# A nanobody against a NIPSNAP family protein

The starting design is a nanobody (VHH) that sits across a helical surface and the neighbouring strands of a NIPSNAP family protein from the Terrabacteria group.

Target sequence: MVYLVDSILVDPADASRYLELLETIYVPGAAKRGLTLVACWHTPEDLGEDVTVTAIWSFSDFAEWNEIRRKAVLDPAWHEWVEQATPLRKGGTRRFYYPASFSPLR

Starting nanobody: QVQLVESGGGLVQAGGSLRLSCAASGFTAGGPSDYWYRQAPGKEREWVAAILSVLIITEYADSVKGRFTISRDNAKNTVYLQMNSLKPEDTAVYYCYVDSNHFYWGQGTQVTVSA

All structures and binding effects here are computed rather than measured, and may be mistaken. Numbering runs sequentially along each chain and follows no antibody scheme.

The nanobody's CDR1 and CDR2 loops gather around target R69, R70 and V73. Its framework lies against target V73, H79, V82, E83 and T86, while CDR3 reaches the target strand running from G92 to R94. Each design is made from, and compared with, the best one so far, called the reference.

## 1. I57V

Binder I57, in CDR2, rests against target R70, and valine shortens it by one carbon. Predicted affinity is essentially unchanged, and the starting design remains the reference. Valine still reaches that arginine, so the extra carbon appears to add little.

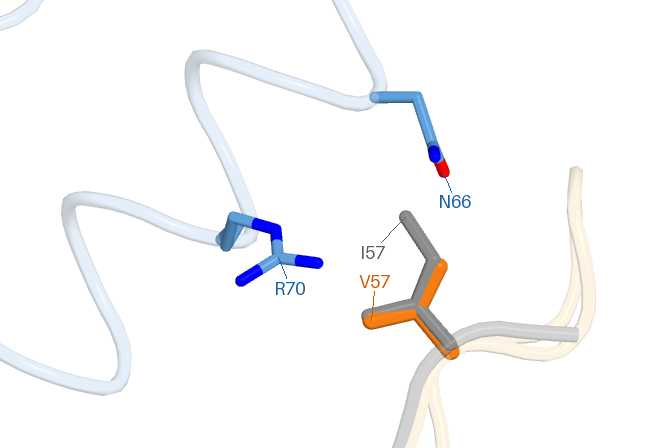
I57V near target N66 and R70, with the old side chain gray, the new one orange and target residues blue. The close-ups each come from a single predicted structure, whose polar contacts are dashed; the text follows the consensus of the predictions, so the two can differ.

## 2. D99Q/F103E

Both changes fall in CDR3, where binder D99 forms a salt bridge with target R69 and binder F103 covers target I8, G92, T93 and R94. The design ranks level with the reference and is not kept.

The glutamine only grazes target W78 and R94, while the glutamate pairs with target R89. Binder H102 gains a hydrogen bond to the backbone of target G92, and binder Y97 loses its contacts. Gains and losses may cancel.

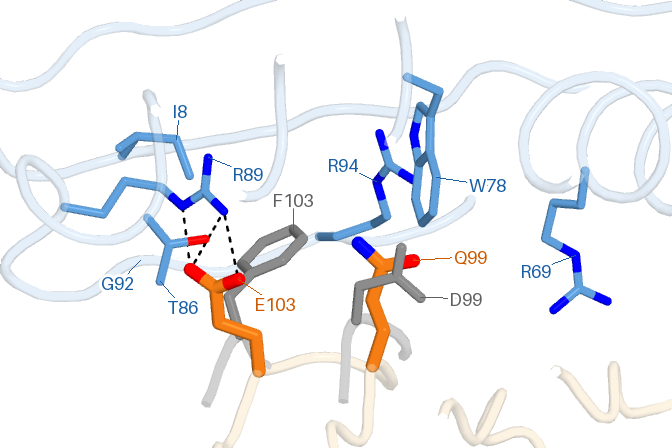
D99Q/F103E among target I8, R69, W78, R89, G92 and R94.

## 3. Y97V

Valine replaces binder Y97, a CDR3 residue that lies against target V82 and T86 and hydrogen-bonds to target R89. Predicted affinity falls, so tyrosine stays.

Valine makes no lasting contact, probably because it is too short. The rest of the loop also shifts: binder H102 meets target R89, and binder F103 leaves target I8, G92 and T93 for V82.

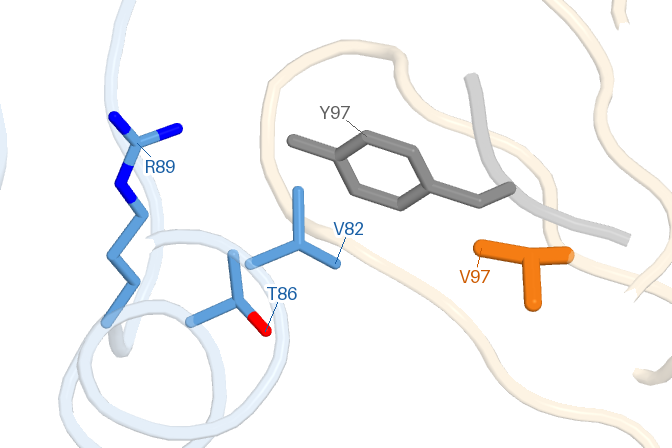
Y97V beside target V82, T86 and R89.

## 4. L52Y

In CDR2, binder L52 leans on target R69 and R70. Tyrosine in its place is strongly disfavored by the calculation and is dropped.

The nanobody can no longer be placed reliably, so its new contacts are unknown. A plausible reading is that leucine fits against the hydrocarbon stems of the arginines, where a long, rigid ring lacks room.

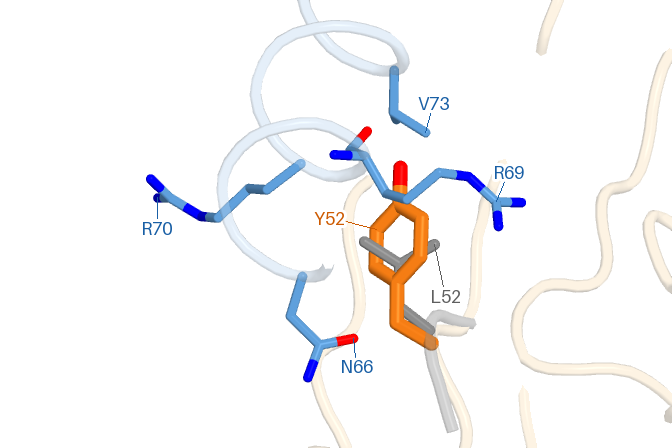
L52Y laid onto the reference pose, with target N66, R69, R70 and V73.

## 5. E59Y

Binder E59 in CDR2 touches target R70 and L74 and forms a salt bridge with the arginine. Changing it to tyrosine is expected to reduce affinity, and the reference stands.

The ring settles on target V73. Binder Y37 gains contact with target V82, but binder I57 loses target R70. The added nonpolar surface apparently cannot repay the loss of a charge pair that may also hold the arginine in position.

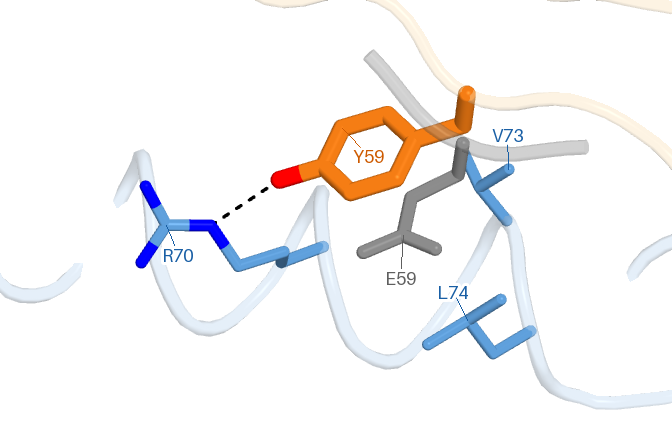
E59Y with target R70, V73 and L74.

## 6. L52R

Binder L52, next to target R69 and R70, now becomes arginine. This design ranks far lower and is set aside. No dependable binding geometry emerges. Although arginine is flexible, it would bring extra length and a positive charge to an already positive patch, so repulsion and crowding are both plausible.

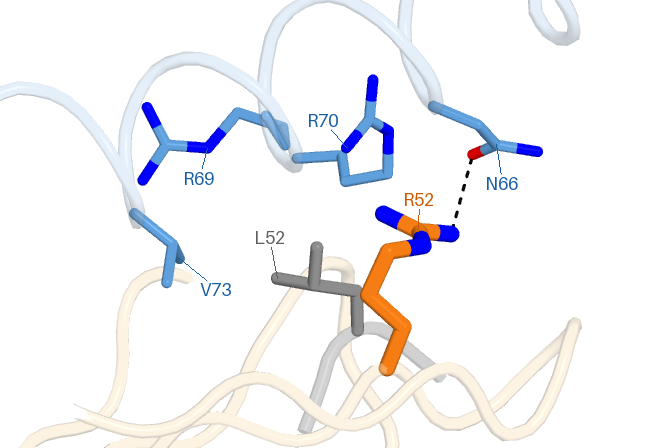
L52R near target N66, R69, R70 and V73.

## 7. Y35G

Binder Y35 in CDR1 hydrogen-bonds to target R69 and nestles against target V73 and W78. Glycine removes its side chain entirely. Predicted affinity falls sharply, and the change is discarded.

The modelled complex is too uncertain to yield contacts. Removing the ring probably leaves a cavity over a hydrophobic patch in the middle of the site.

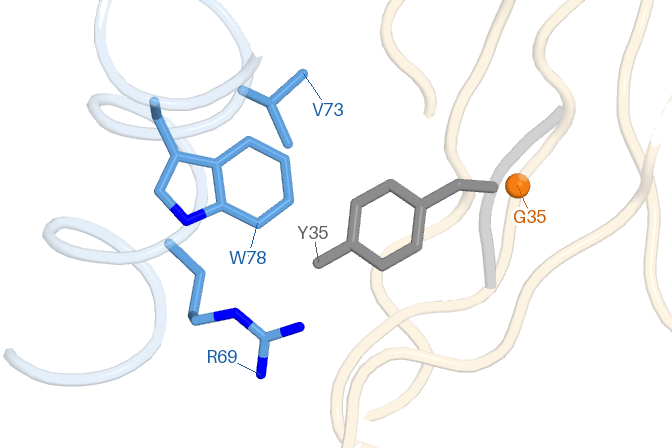
Y35G laid onto the reference pose, with target R69, V73 and W78.

## 8. S33E/Y35L

These CDR1 changes replace binder S33 and Y35, which both hydrogen-bond to target R69, with the tyrosine also covering target V73 and W78. The calculation has no clear preference, so the reference is retained.

The glutamate forms a salt bridge with target R69, the leucine keeps contact with target W78, and binder W47 gains target L74. Leucine may preserve enough hydrophobic bulk, or the new charge pair may offset a loss. The paired changes leave this open.

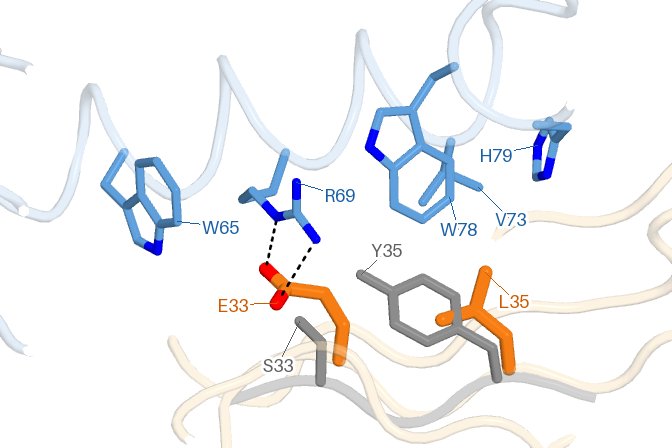
S33E/Y35L among target W65, R69, V73, W78 and H79.

## 9. S33W

Binder S33, the small hydrogen-bonding partner of target R69, is exchanged for tryptophan. The design ranks lower and is not carried forward.

The indole spreads over target R69, R70 and V73, while binder L52 leaves those arginines for target N66. Farther away, binder R45 loses its salt bridge with target E83. The large ring seems to win its contacts by displacing a neighbour that already fits.

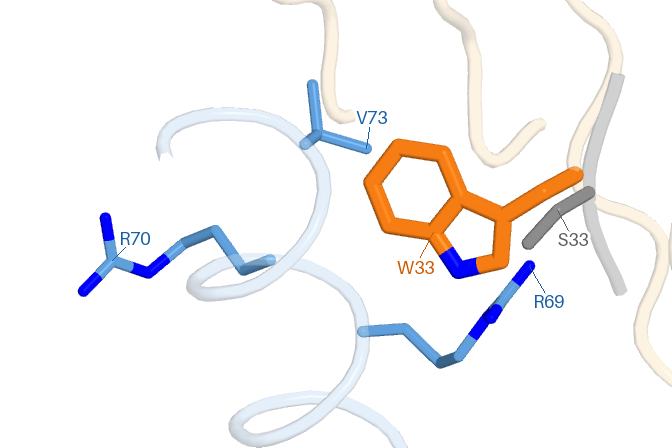
S33W with target R69, R70 and V73.

## 10. A50V

Binder A50 in CDR2 touches target V73, and valine adds two methyl groups to it. This is expected to reduce affinity greatly, so alanine remains. The calculation finds no trustworthy arrangement of the partners. They probably approach so closely here that a branched side chain holds them apart.

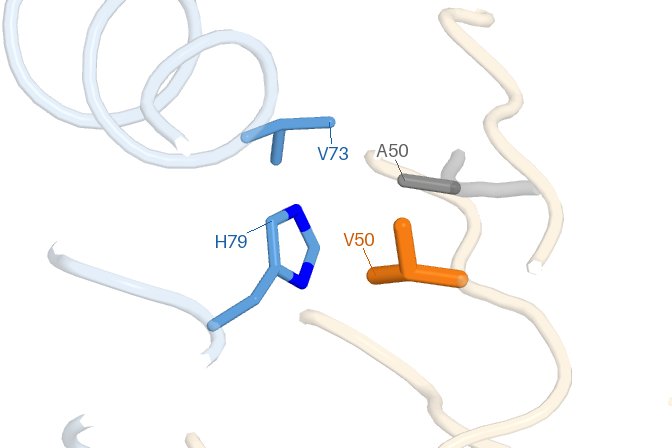
A50V beside target V73 and H79.

## 11. Y35Q/Y97S

Smaller polar residues replace binder Y35, which contacts target R69, V73 and W78, and binder Y97, which contacts target V82, T86 and R89. The pair is heavily disfavored by the calculation and is dropped.

How this variant would sit is unresolved. Loss of nonpolar cover on both patches is a likely cause, consistent with designs 3 and 7, though the cost cannot be divided between the changes.

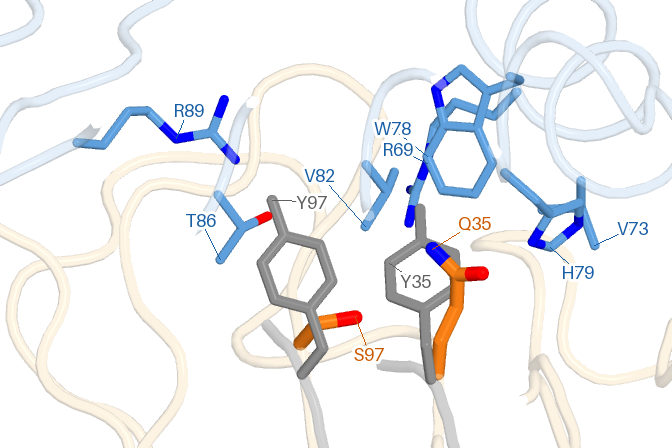
Y35Q/Y97S among target R69, V73, W78, V82, T86 and R89.

## 12. F103G

Glycine replaces binder F103, removing the CDR3 ring that lies over target I8, G92, T93 and R94. Predicted affinity rises, and this design becomes the reference.

The glycine merely brushes target T86 and R89, but its neighbours rearrange. Binder H102 comes to rest on target R89 and G91, and binder Y97 takes over from binder W105 in hydrogen-bonding to target T86. Less bulk or greater backbone freedom may let the loop settle more comfortably. A side chain with extensive contacts can still be dispensable.

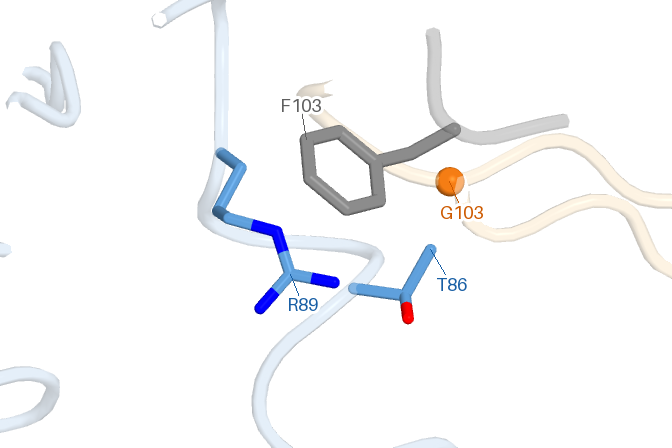
F103G near target T86 and R89, with the earlier binder laid onto the variant's pose.

## 13. L52H

In the new reference, binder L52 lies against target R69. With histidine there, the design ranks lower, and leucine is kept.

Histidine still meets that arginine, but binder I57 loses target R70 and binder E59 loses target L74. Taken with the tyrosine and arginine results, this suggests that a compact aliphatic side chain best seats CDR2.

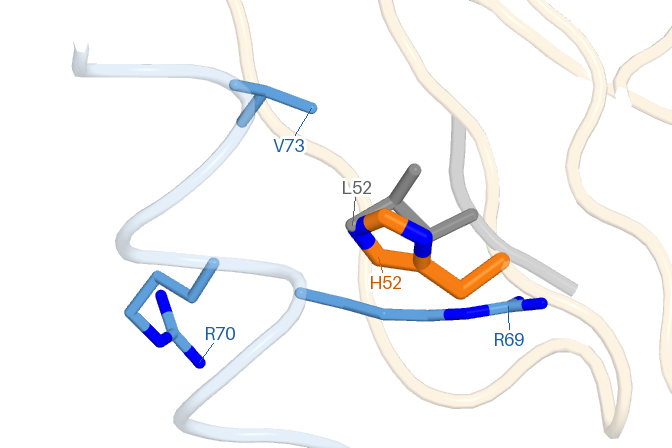
L52H with target R69, R70 and V73.

## 14. Y35D

Aspartate takes the place of binder Y35, whose contacts in this reference are target V73 and W78. Predicted affinity drops steeply, and the reference holds.

No well-defined complex results. Despite the nearby positive charge of target R69, this position seems to need hydrophobic bulk, and burying a short carboxylate would mean stripping away tightly held water.

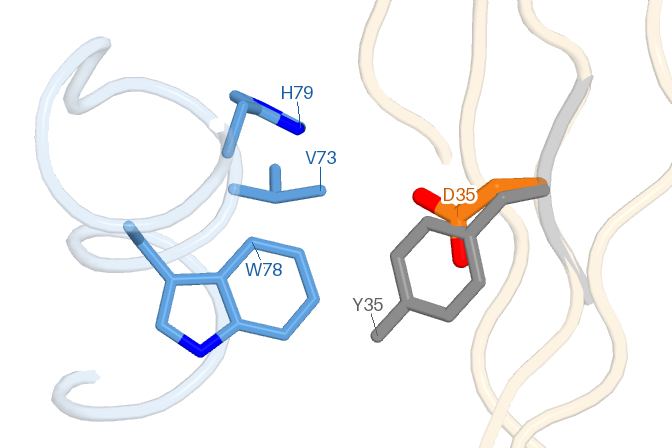
Y35D laid onto the reference pose, with target V73, W78 and H79.

## 15. S33G/Y97K

Binder S33, hydrogen-bonded to target R69, becomes glycine, while binder Y97, on target V82 and T86, becomes lysine. The design ranks far lower and is discarded.

Glycine scarcely reaches target R69. Lysine preserves the tyrosine's contacts, including the hydrogen bond to target T86, but puts a positive charge close to target R89. Both that repulsion and the lost serine bond may contribute, and neither is tested alone.

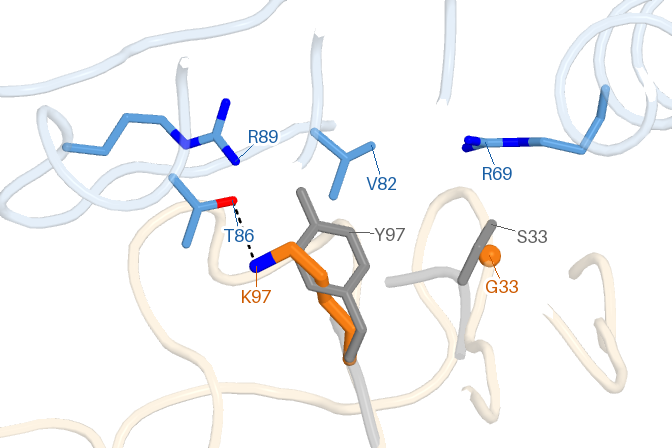
S33G/Y97K near target R69, V82, T86 and R89, with the earlier binder laid onto the variant's pose.

## 16. H102V

Binder H102 in CDR3 lies along target R89, K90 and G91. Valine here is expected to enhance affinity, and it joins F103G in the reference.

It keeps contact with target R89 and G91 and adds a backbone hydrogen bond to the arginine. Because β-branched residues favor extended conformations, valine may help shape the loop against the start of the target strand.

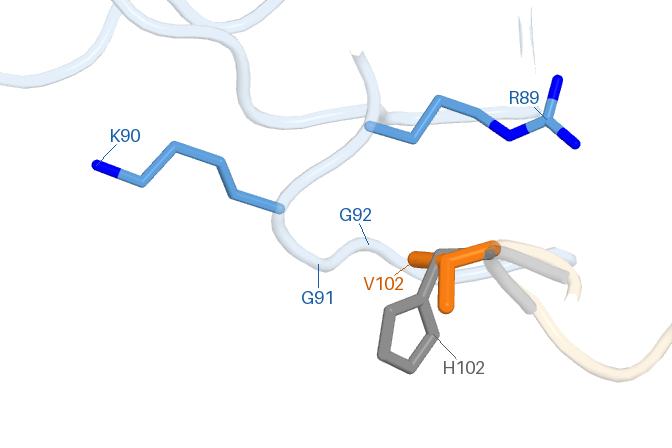
H102V beside target R89, K90, G91 and G92.

## 17. I56G/N101A

Glycine replaces binder I56, a CDR2 residue with no persistent target contact. Alanine replaces binder N101 in CDR3, which touches target G92 and hydrogen-bonds to its backbone. The calculation favors this pair, and both changes enter the reference.

The alanine lies against target T93 and R94, the glycine stays out of contact, and binder V102 loses its backbone hydrogen bond to target R89. A small side chain may fit the strand better, or glycine may relax CDR2. The contacts alone do not explain the gain, and neither change can take sole credit.

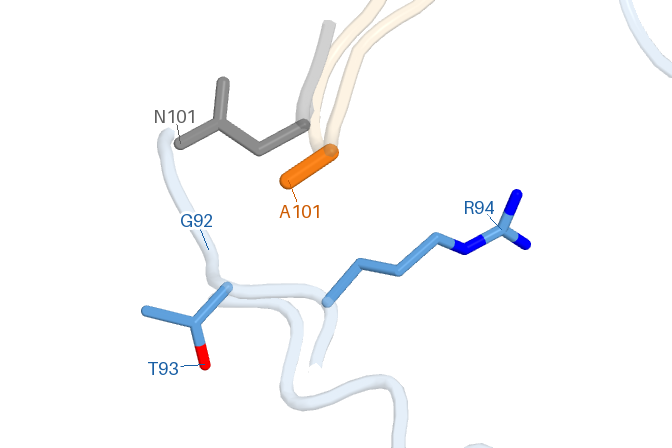
N101A with target G92, T93 and R94.

## The resulting nanobody

Design 17 is the best overall. It carries I56G/N101A/H102V/F103G, ranks far higher than the starting design, and has a confidently predicted interface.

Final sequence: QVQLVESGGGLVQAGGSLRLSCAASGFTAGGPSDYWYRQAPGKEREWVAAILSVLGITEYADSVKGRFTISRDNAKNTVYLQMNSLKPEDTAVYYCYVDSAVGYWGQGTQVTVSA

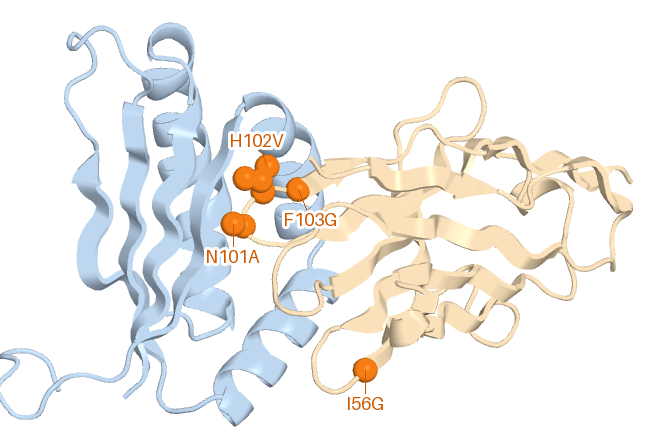
The whole final complex, with the target pale blue, the binder pale orange and the side chains that differ from the start as orange spheres.

## What this target wants from a binder

The predictions favor a close nonpolar fit around target V73, W78 and the stems of R69 and R70. On the binder, this means hydrophobic bulk at 35, a side chain as small as alanine at 50, and leucine at 52. Tyrosine serves at 35, and leucine is tolerated there alongside S33E. Binder 97 also favors tyrosine, probably for its reach to target V82 and T86.

Polar partners suit the charged tips of target R69 and R70: serine at binder 33 and glutamate at 59. Binder Y37, R45, W47 and W105 add framework contacts in the final model, though no change tests their importance.

Along target R89 to R94, the calculation prefers a CDR3 with small side chains. Valine at binder 102 and glycine at 103 each raise predicted affinity as single changes, while alanine at 101 is supported only together with glycine at 56.

The predictions argue against added bulk at binder 50, tryptophan at 33, a ring or positive charge at 52, glycine or aspartate at 35, a short side chain at 97, and trading the salt bridge at 59 for an aromatic contact. A positive charge beside target R89 is also suspect, although that evidence comes from a paired change.